A nanobody against an Aurantimonas peptidoglycan-binding domain

A patch of mostly aliphatic side chains, edged with charges, poses a problem of fit: a binder must bury the greasy surface without crowding it or stranding polar groups. Here the patch spanned helices and loops of a peptidoglycan-binding domain-containing protein from Aurantimonas, and the binder was a nanobody. Every structure and binding outcome below was predicted, and none was measured.

Target sequence: MSPTLKERDESMDVYALQIVLGALGYCTSMDGTYGRMTTNAVSHFQEKHKLPMTGEADSRTARRIKLEIQERGRRLRSAALAAGQVA

Starting nanobody: EVQLQASGGGLVQAGGSLRLSCAASRSISNILYSGWYRQAPGKQRELVASIVSDISNYYPDSVKGRFAISRDNAENTVYLQMNSLKPEDTAVYYCNTGEDVTKFFWGQGTQVTVSS

Here is the predicted structure of the unmutated complex.
Amino acid sequence: MSPTLKERDESMDVYALQIVLGALGYCTSMDGTYGRMTTNAVSHFQEKHKLPMTGEADSRTARRIKLEIQERGRRLRSAALAAGQVA
Amino acid sequence: EVQLQASGGGLVQAGGSLRLSCAASRSISNILYSGWYRQAPGKQRELVASIVSDISNYYPDSVKGRFAISRDNAENTVYLQMNSLKPEDTAVYYCNTGEDVTKFFWGQGTQVTVSS
């Protein structure tokens, strides 16, 4: 169903992955090419979250990235509430 | 399957504004990522705006301060507000949306032409 993205892939899906990785603080080339920088970012994410360190954005890795984005969003909303910026 | 429809393109004079819309054919809950891209003749498609969930918006320097992405989850629509348009913004504009980082849906492009 969801294809695995990996080194040497070139696509707009890779571009979108790179942007999401950037939102999580990883440095990638953001060019739609799954190069060494993207592989390293995914490997680091996998290690941090106790996933196999394949460097490939497989379904399990993609789901964990989604969860991390959602958790960070929750943390930002909680910080805004504590500062009195949302009702 | 989800279909995206990009609209709002057209002909506008330099300095003008346009608002592009990217509407989904059915409800997409839990949207992780949405983006707008453009492709001018003879050039590669390039990102012009993205929004990642509730955590960030991104714009390249070429459009920063002029373009704004927004999302209306109730209407299943992503918008691109383009202000202070220049002839070099002339391109076909494309949108995408994804629920995760390995499965994205793409819209058909809409032509934006900025005359000098």

Residues are numbered sequentially along each chain, without an antibody scheme. At the start, the nanobody's CDR1 and CDR2 lay over target Ile19, Val20, Ala23 and Ile69, its CDR3 reached target Leu5 and Ala62, and its framework covered target Met12 and Tyr15. Each trial mutated the baseline, meaning the best nanobody so far.

Trial 1 introduced I55V+F104H, and predicted affinity rose sharply. In CDR2, the shorter Val55 kept target Ala23 and Arg72 but let go of Ile69 and Leu76. In CDR3, Phe104 had rested against target Asp13 and Ala16, whereas His104 hydrogen-bonded to Asp13 and touched Met12. A polar ring plausibly suits that carboxylate better, though neither mutation was tested alone. Both entered the baseline.

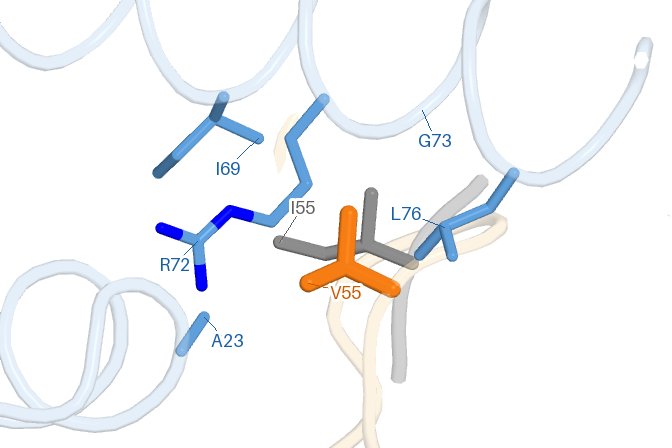
I55V beside target Ala23, Ile69, Arg72 and Leu76, with the old side chain gray, the new one orange and target residues blue. Each close-up shows one of several predicted models, with close polar atoms joined by dashes; only those that persist from model to model count as bonds in the text.

In trial 2, Y58M+V101Y+H104F ranked far lower. CDR2's Met58 still touched target Met30. In CDR3, Val101 had contacted target Leu17 and Ala62; tyrosine added Leu5, Ala16, Ala57, Ile65 and a hydrogen bond to the Ala62 backbone. Phe104, however, gave up the bond to target Asp13. That loss, or crowding by the tyrosine, may have outweighed the additions. The baseline stood.

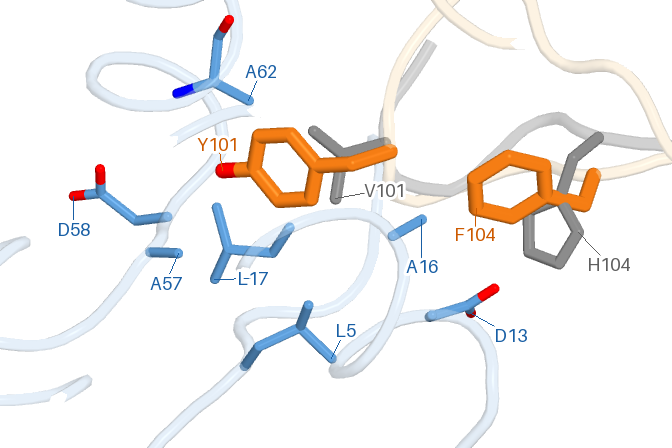
V101Y and H104F with target Leu5, Asp13, Ala16, Leu17 and Ala62.

Y33F+G98A+T102L, in trial 3, was predicted to improve binding and was carried forward. CDR3's Thr102 had touched target Asp13 and hydrogen-bonded to Ser2. Leucine instead settled among target Pro3, Thr4, Leu5, Ala57, Asp58 and Ala62, a largely nonpolar niche that may reward a larger aliphatic group. CDR1's Phe33 added target Val20 to Ala16 and Ile19, while Ala98, like glycine, made no lasting contact.

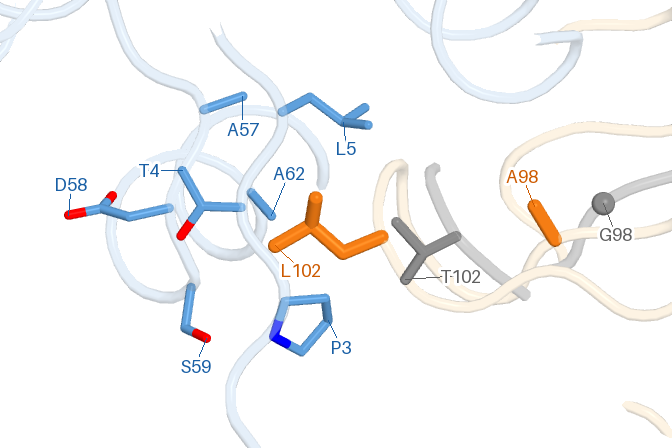
T102L and G98A with target Pro3, Thr4, Leu5, Asp58 and Ala62.

With Y58H+D100T, trial 4 outperformed the baseline in silico and replaced it. His58 retained target Ile19 but lost Met30, and CDR3's Thr100 only grazed target Ala62 and Lys66, as aspartate had. These contacts do not explain the gain.

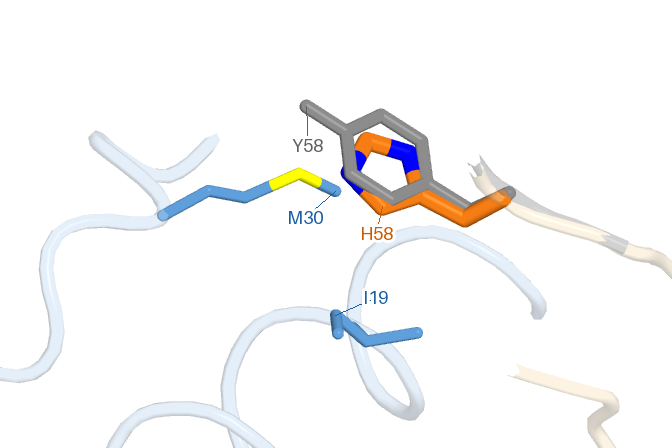
Y58H beside target Ile19 and Met30.

Predicted affinity fell steeply with V52F+L102N in trial 5, and the pair was dropped. CDR2's Val52 had bridged target Val20, Ala23 and Ile69; phenylalanine contacted Ile19 and Val20, while the nanobody's Phe33 lost both, suggesting competition for space. Asn102 hydrogen-bonded to the backbone of target Pro3 and Ala57 but kept only Leu5 of leucine's packing partners, probably a poor exchange.

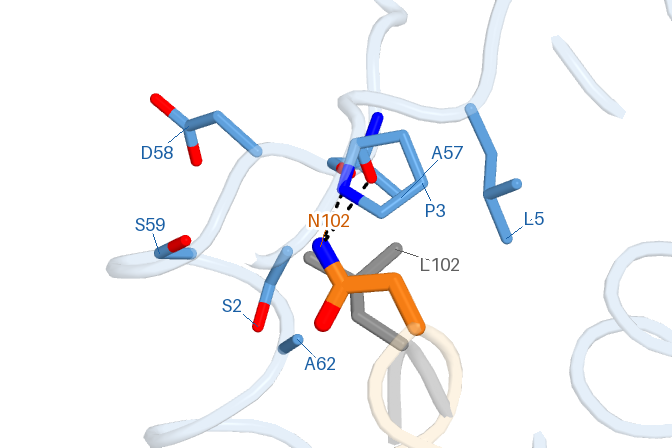
L102N among target Pro3, Leu5, Ala57 and Ala62.

Trial 6 gave L32N+E99T+H104R, expected to be a much weaker binder and not retained. CDR1's Leu32 had spanned target Val20, Lys66 and Ile69, and asparagine lost Val20. CDR3's Thr99 lacked the backbone hydrogen bond that Glu99 made to target Lys66, and the nanobody's Asn30 lost its bond there too. Arg104 formed a salt bridge with target Asp13, evidently without rescuing the combination.

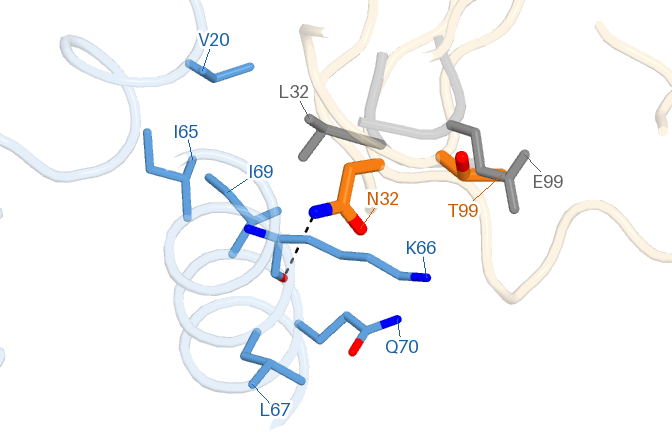
L32N and E99T near target Val20, Lys66 and Ile69.

S50V+S56N ranked lower in trial 7, leaving the baseline in place. Like the serines they replaced, these CDR2 residues merely brushed target Ile19 and Ala23, respectively. Any cost was perhaps indirect, since the nanobody's Phe33, Leu102 and His104 lost target Ile19, Thr4 and Asp13, in that order.

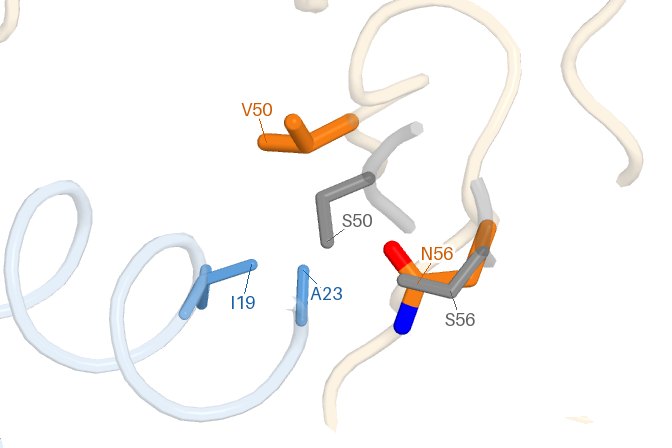
S50V and S56N beside target Ile19 and Ala23.

For trial 8, L32I+F33Y left predicted affinity about the same. Ile32 held target Lys66 and Ile69 but not Val20, while Tyr33 covered target Ala16, Ile19 and Val20 just as phenylalanine had. Keeping one residue aliphatic and the other aromatic seemed tolerable, but the baseline was unchanged.

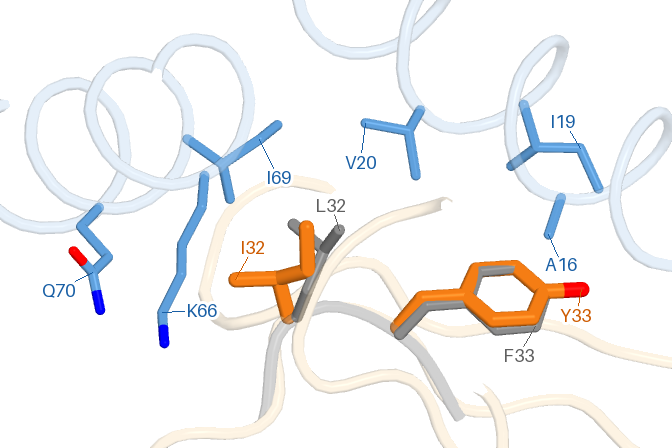
F33Y and L32I with target Ala16, Ile19, Val20, Lys66 and Ile69.

In trial 9, L32M+L102M badly underperformed in silico and was discarded. Met32 lost target Ile69, Met102 lost target Asp58, and the backbone bond between the nanobody's Glu99 and target Lys66 disappeared. Methionine is hydrophobic too, so its flexible, unbranched shape may have fitted one or both places less well.

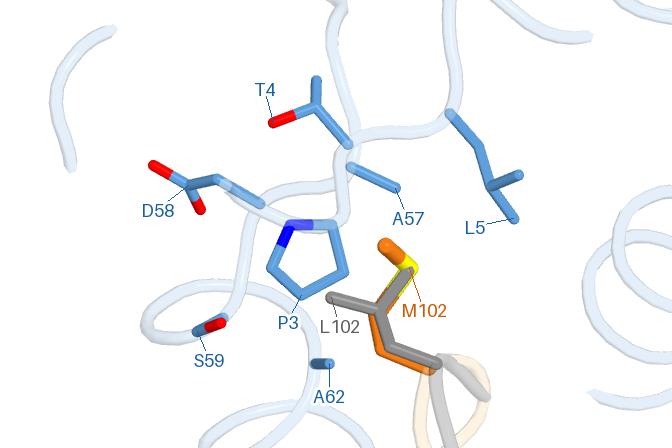
L102M among target Pro3, Thr4, Leu5, Asp58 and Ala62.

S50R+S56A, trial 10, was predicted to impair binding severely and was set aside. Arg50 reached target Ala16, while Ala56 lost serine's glancing contact with target Ala23. The nanobody's Phe33 came off target Ile19, and its Val52 off Val20 and Ala23. A long, charged side chain may have disrupted this nonpolar center.

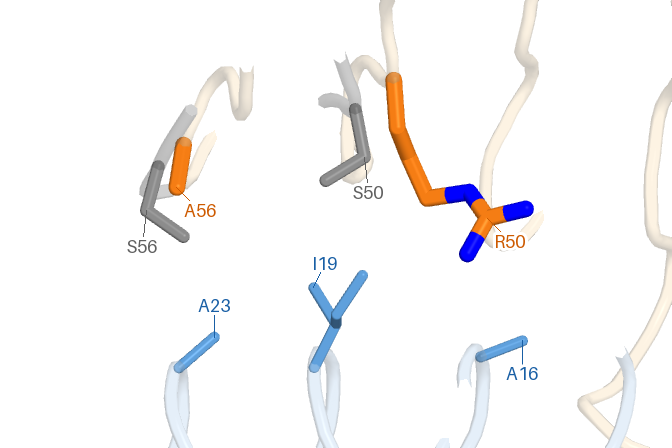
S50R and S56A near target Ala16, Ile19 and Ala23.

Trial 11 combined L32I+L102W and ranked far below the baseline, which stayed. Ile32 again missed target Val20. Trp102 traded target Thr4 and Leu5 for Ser2, Ala57 and Ser59, and the neighboring Val101 lost target Val20 and Ala62. Because L32I had been tolerated alongside F33Y, an oversized indole is the likelier cause.

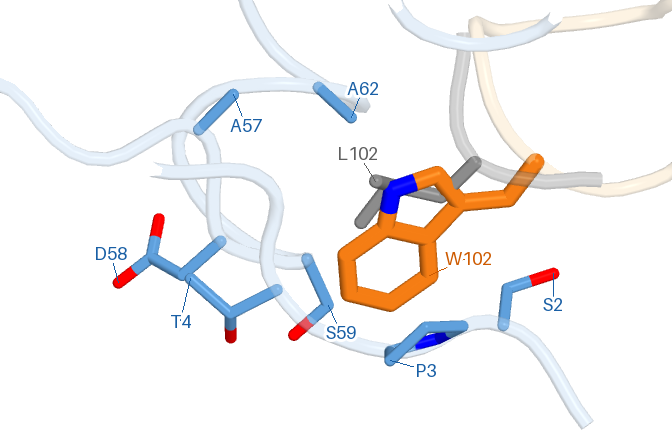
L102W with target Ser2, Pro3, Ala57, Ser59 and Ala62.

With H58T+V101Y in trial 12, predicted affinity fell a long way, and neither mutation was kept. Thr58 scarcely reached target Ile19, which histidine had contacted. Tyr101 gained target Leu5 and Ala16 but lost Val20, as did the nanobody's Leu32 and Phe33. Together with trial 2, this suggests that a ring at 101 is too bulky.

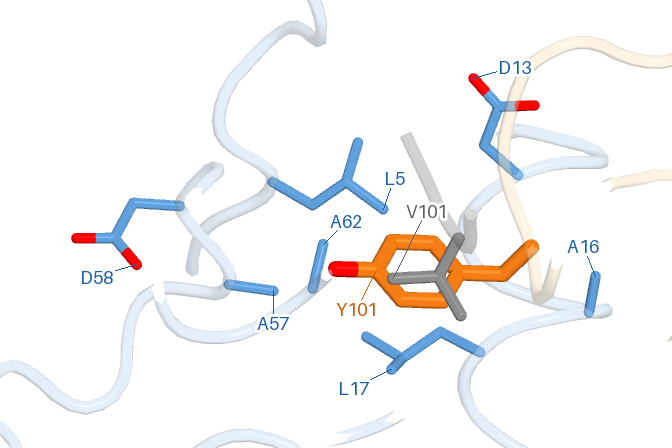
V101Y among target Leu5, Ala16, Leu17 and Ala62.

F33I+V52P+L102F, in trial 13, was expected to be a weaker binder and was not adopted. Ile33 and Phe102 kept their predecessors' target partners. Pro52 held target Ala23 and gained Ile19 but lost Val20 and Ile69, and the nanobody's Leu32 also left Ile69. Poorer coverage of that isoleucine could have contributed.

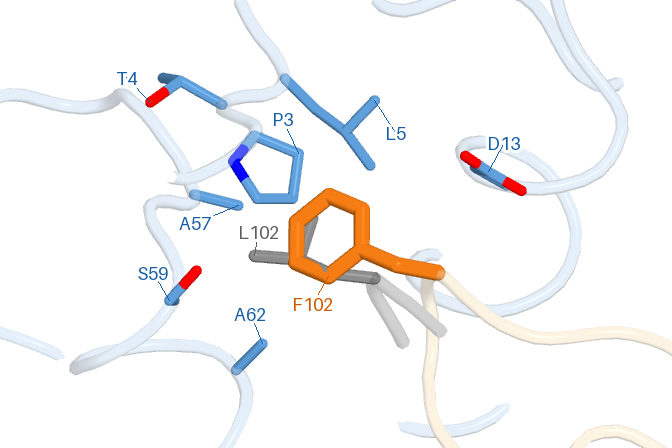
L102F among target Pro3, Thr4, Leu5 and Ala62.

Trial 14, F33L+D54S, underperformed in silico, so the baseline held. Leu33 still covered target Ala16, Ile19 and Val20. CDR2's Asp54 had formed a salt bridge with target Arg77, whereas serine only skimmed Gly73 and Leu76. Losing either the charge pair or the flat ring could account for the decline.

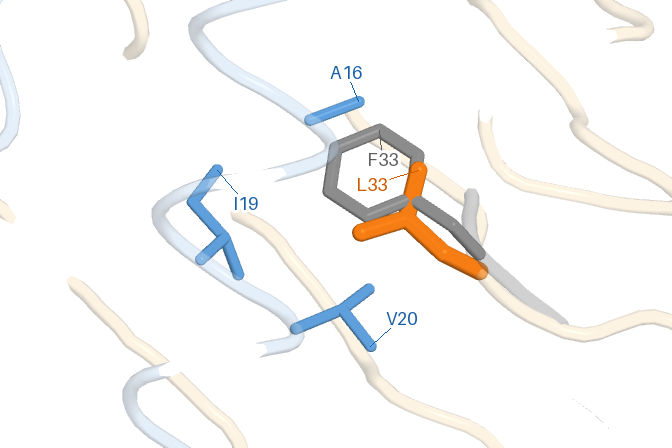
F33L against target Ala16, Ile19 and Val20.

In trial 15, L32R+F33Y+D54G ranked far lower and was rejected. The complex could not be modelled reliably, so its contacts are unknown. Chemically, Arg32 would bring positive charge toward target Lys66 and nonpolar Ile69, and Gly54 could not pair with target Arg77.

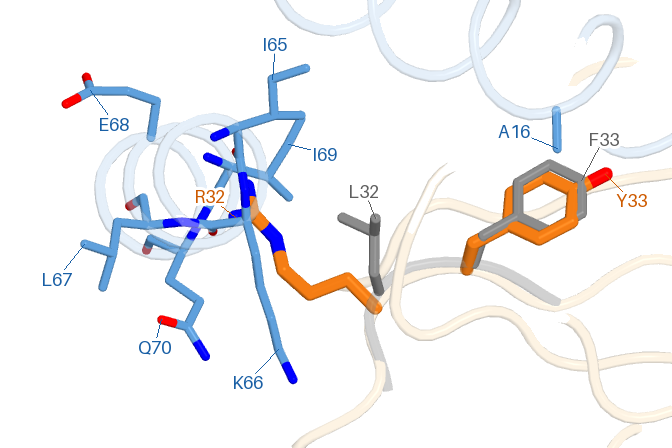
F33Y and L32R, laid onto the earlier design's pose, near target Ala16, Lys66 and Ile69.

I31M+S34E+S53G was predicted to improve binding in trial 16 and became the baseline. CDR1 positions 31 and 34 had no persistent target contact before or after, and CDR2's Gly53 grazed target Ile69 as serine had. The nanobody's Val55 regained target Ile69, while its Phe33 lost Val20. The loops may have settled differently, but the contacts offer no clear explanation.

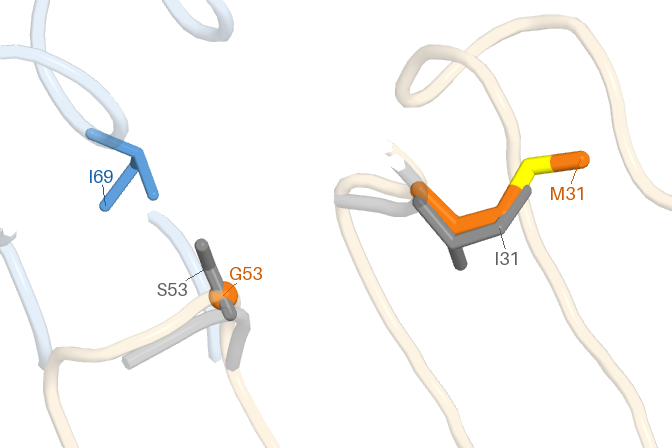
S53G and I31M with target Ile69.

Trial 17 brought F33P+S56K, and predicted affinity dropped sharply. Pro33 touched target Val20 but abandoned Ala16 and Ile19, while Lys56 made firmer contact than serine with target Ala23. Proline probably covered too little of the target helix and may have distorted CDR1. The baseline remained.

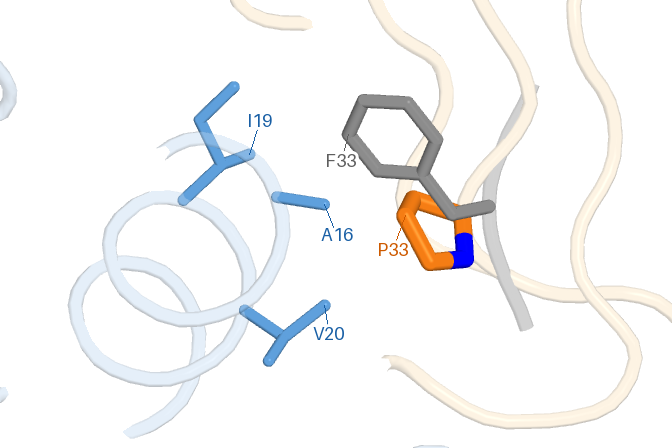
F33P beside target Ala16, Ile19 and Val20.

The best design overall came from trial 16 and carried I31M+Y33F+S34E+S53G+I55V+Y58H+G98A+D100T+T102L+F104H. It ranked far higher than the start, with a confidently predicted interface.

Final nanobody: EVQLQASGGGLVQAGGSLRLSCAASRSISNMLFEGWYRQAPGKQRELVASIVGDVSNHYPDSVKGRFAISRDNAENTVYLQMNSLKPEDTAVYYCNTAETVLKHFWGQGTQVTVSS

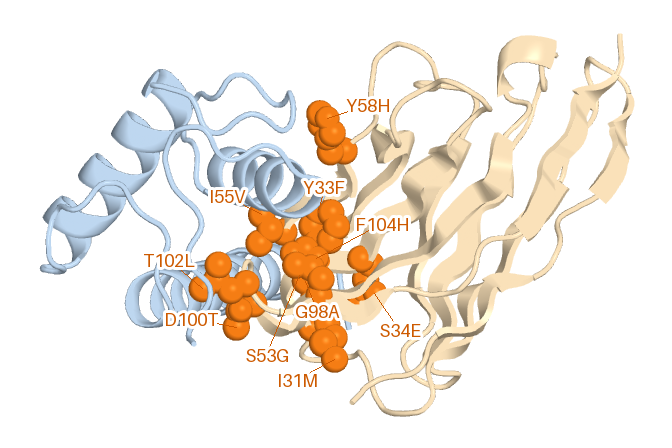
The final complex, with the target pale blue, the nanobody pale orange and side chains that differ from the start as orange spheres.

Since mutations always came in groups, preferences at single positions remain inferences. The predictions favor compact, branched hydrophobes: nanobody Leu32, Val52 and Val55 over the target's Val20, Ala23 and Ile69 patch, Val101 against target Leu17 and Ala62, and Leu102 in the niche around target Pro3 and Leu5. They favor an aromatic ring at 33 over target Ala16 and Ile19, and histidines at 58 and 104, beside target Ile19 and Asp13. The nanobody's Asn30 and Glu99 supply backbone hydrogen bonds to target Lys66, while framework Tyr37, Arg45, Leu47 and Trp106 cover the target's Met12 and Tyr15 region. Asp54 seems worth keeping, although its salt bridge was not a feature of the final model.

The predictions disfavor rings at 52, 101 and 102, asparagine or methionine at 32 and 102, arginine at 32, proline at 33, and larger residues in place of Ser50. Extra contacts and hydrogen bonds did not reliably raise predicted affinity, particularly where they came with a loss of nonpolar packing.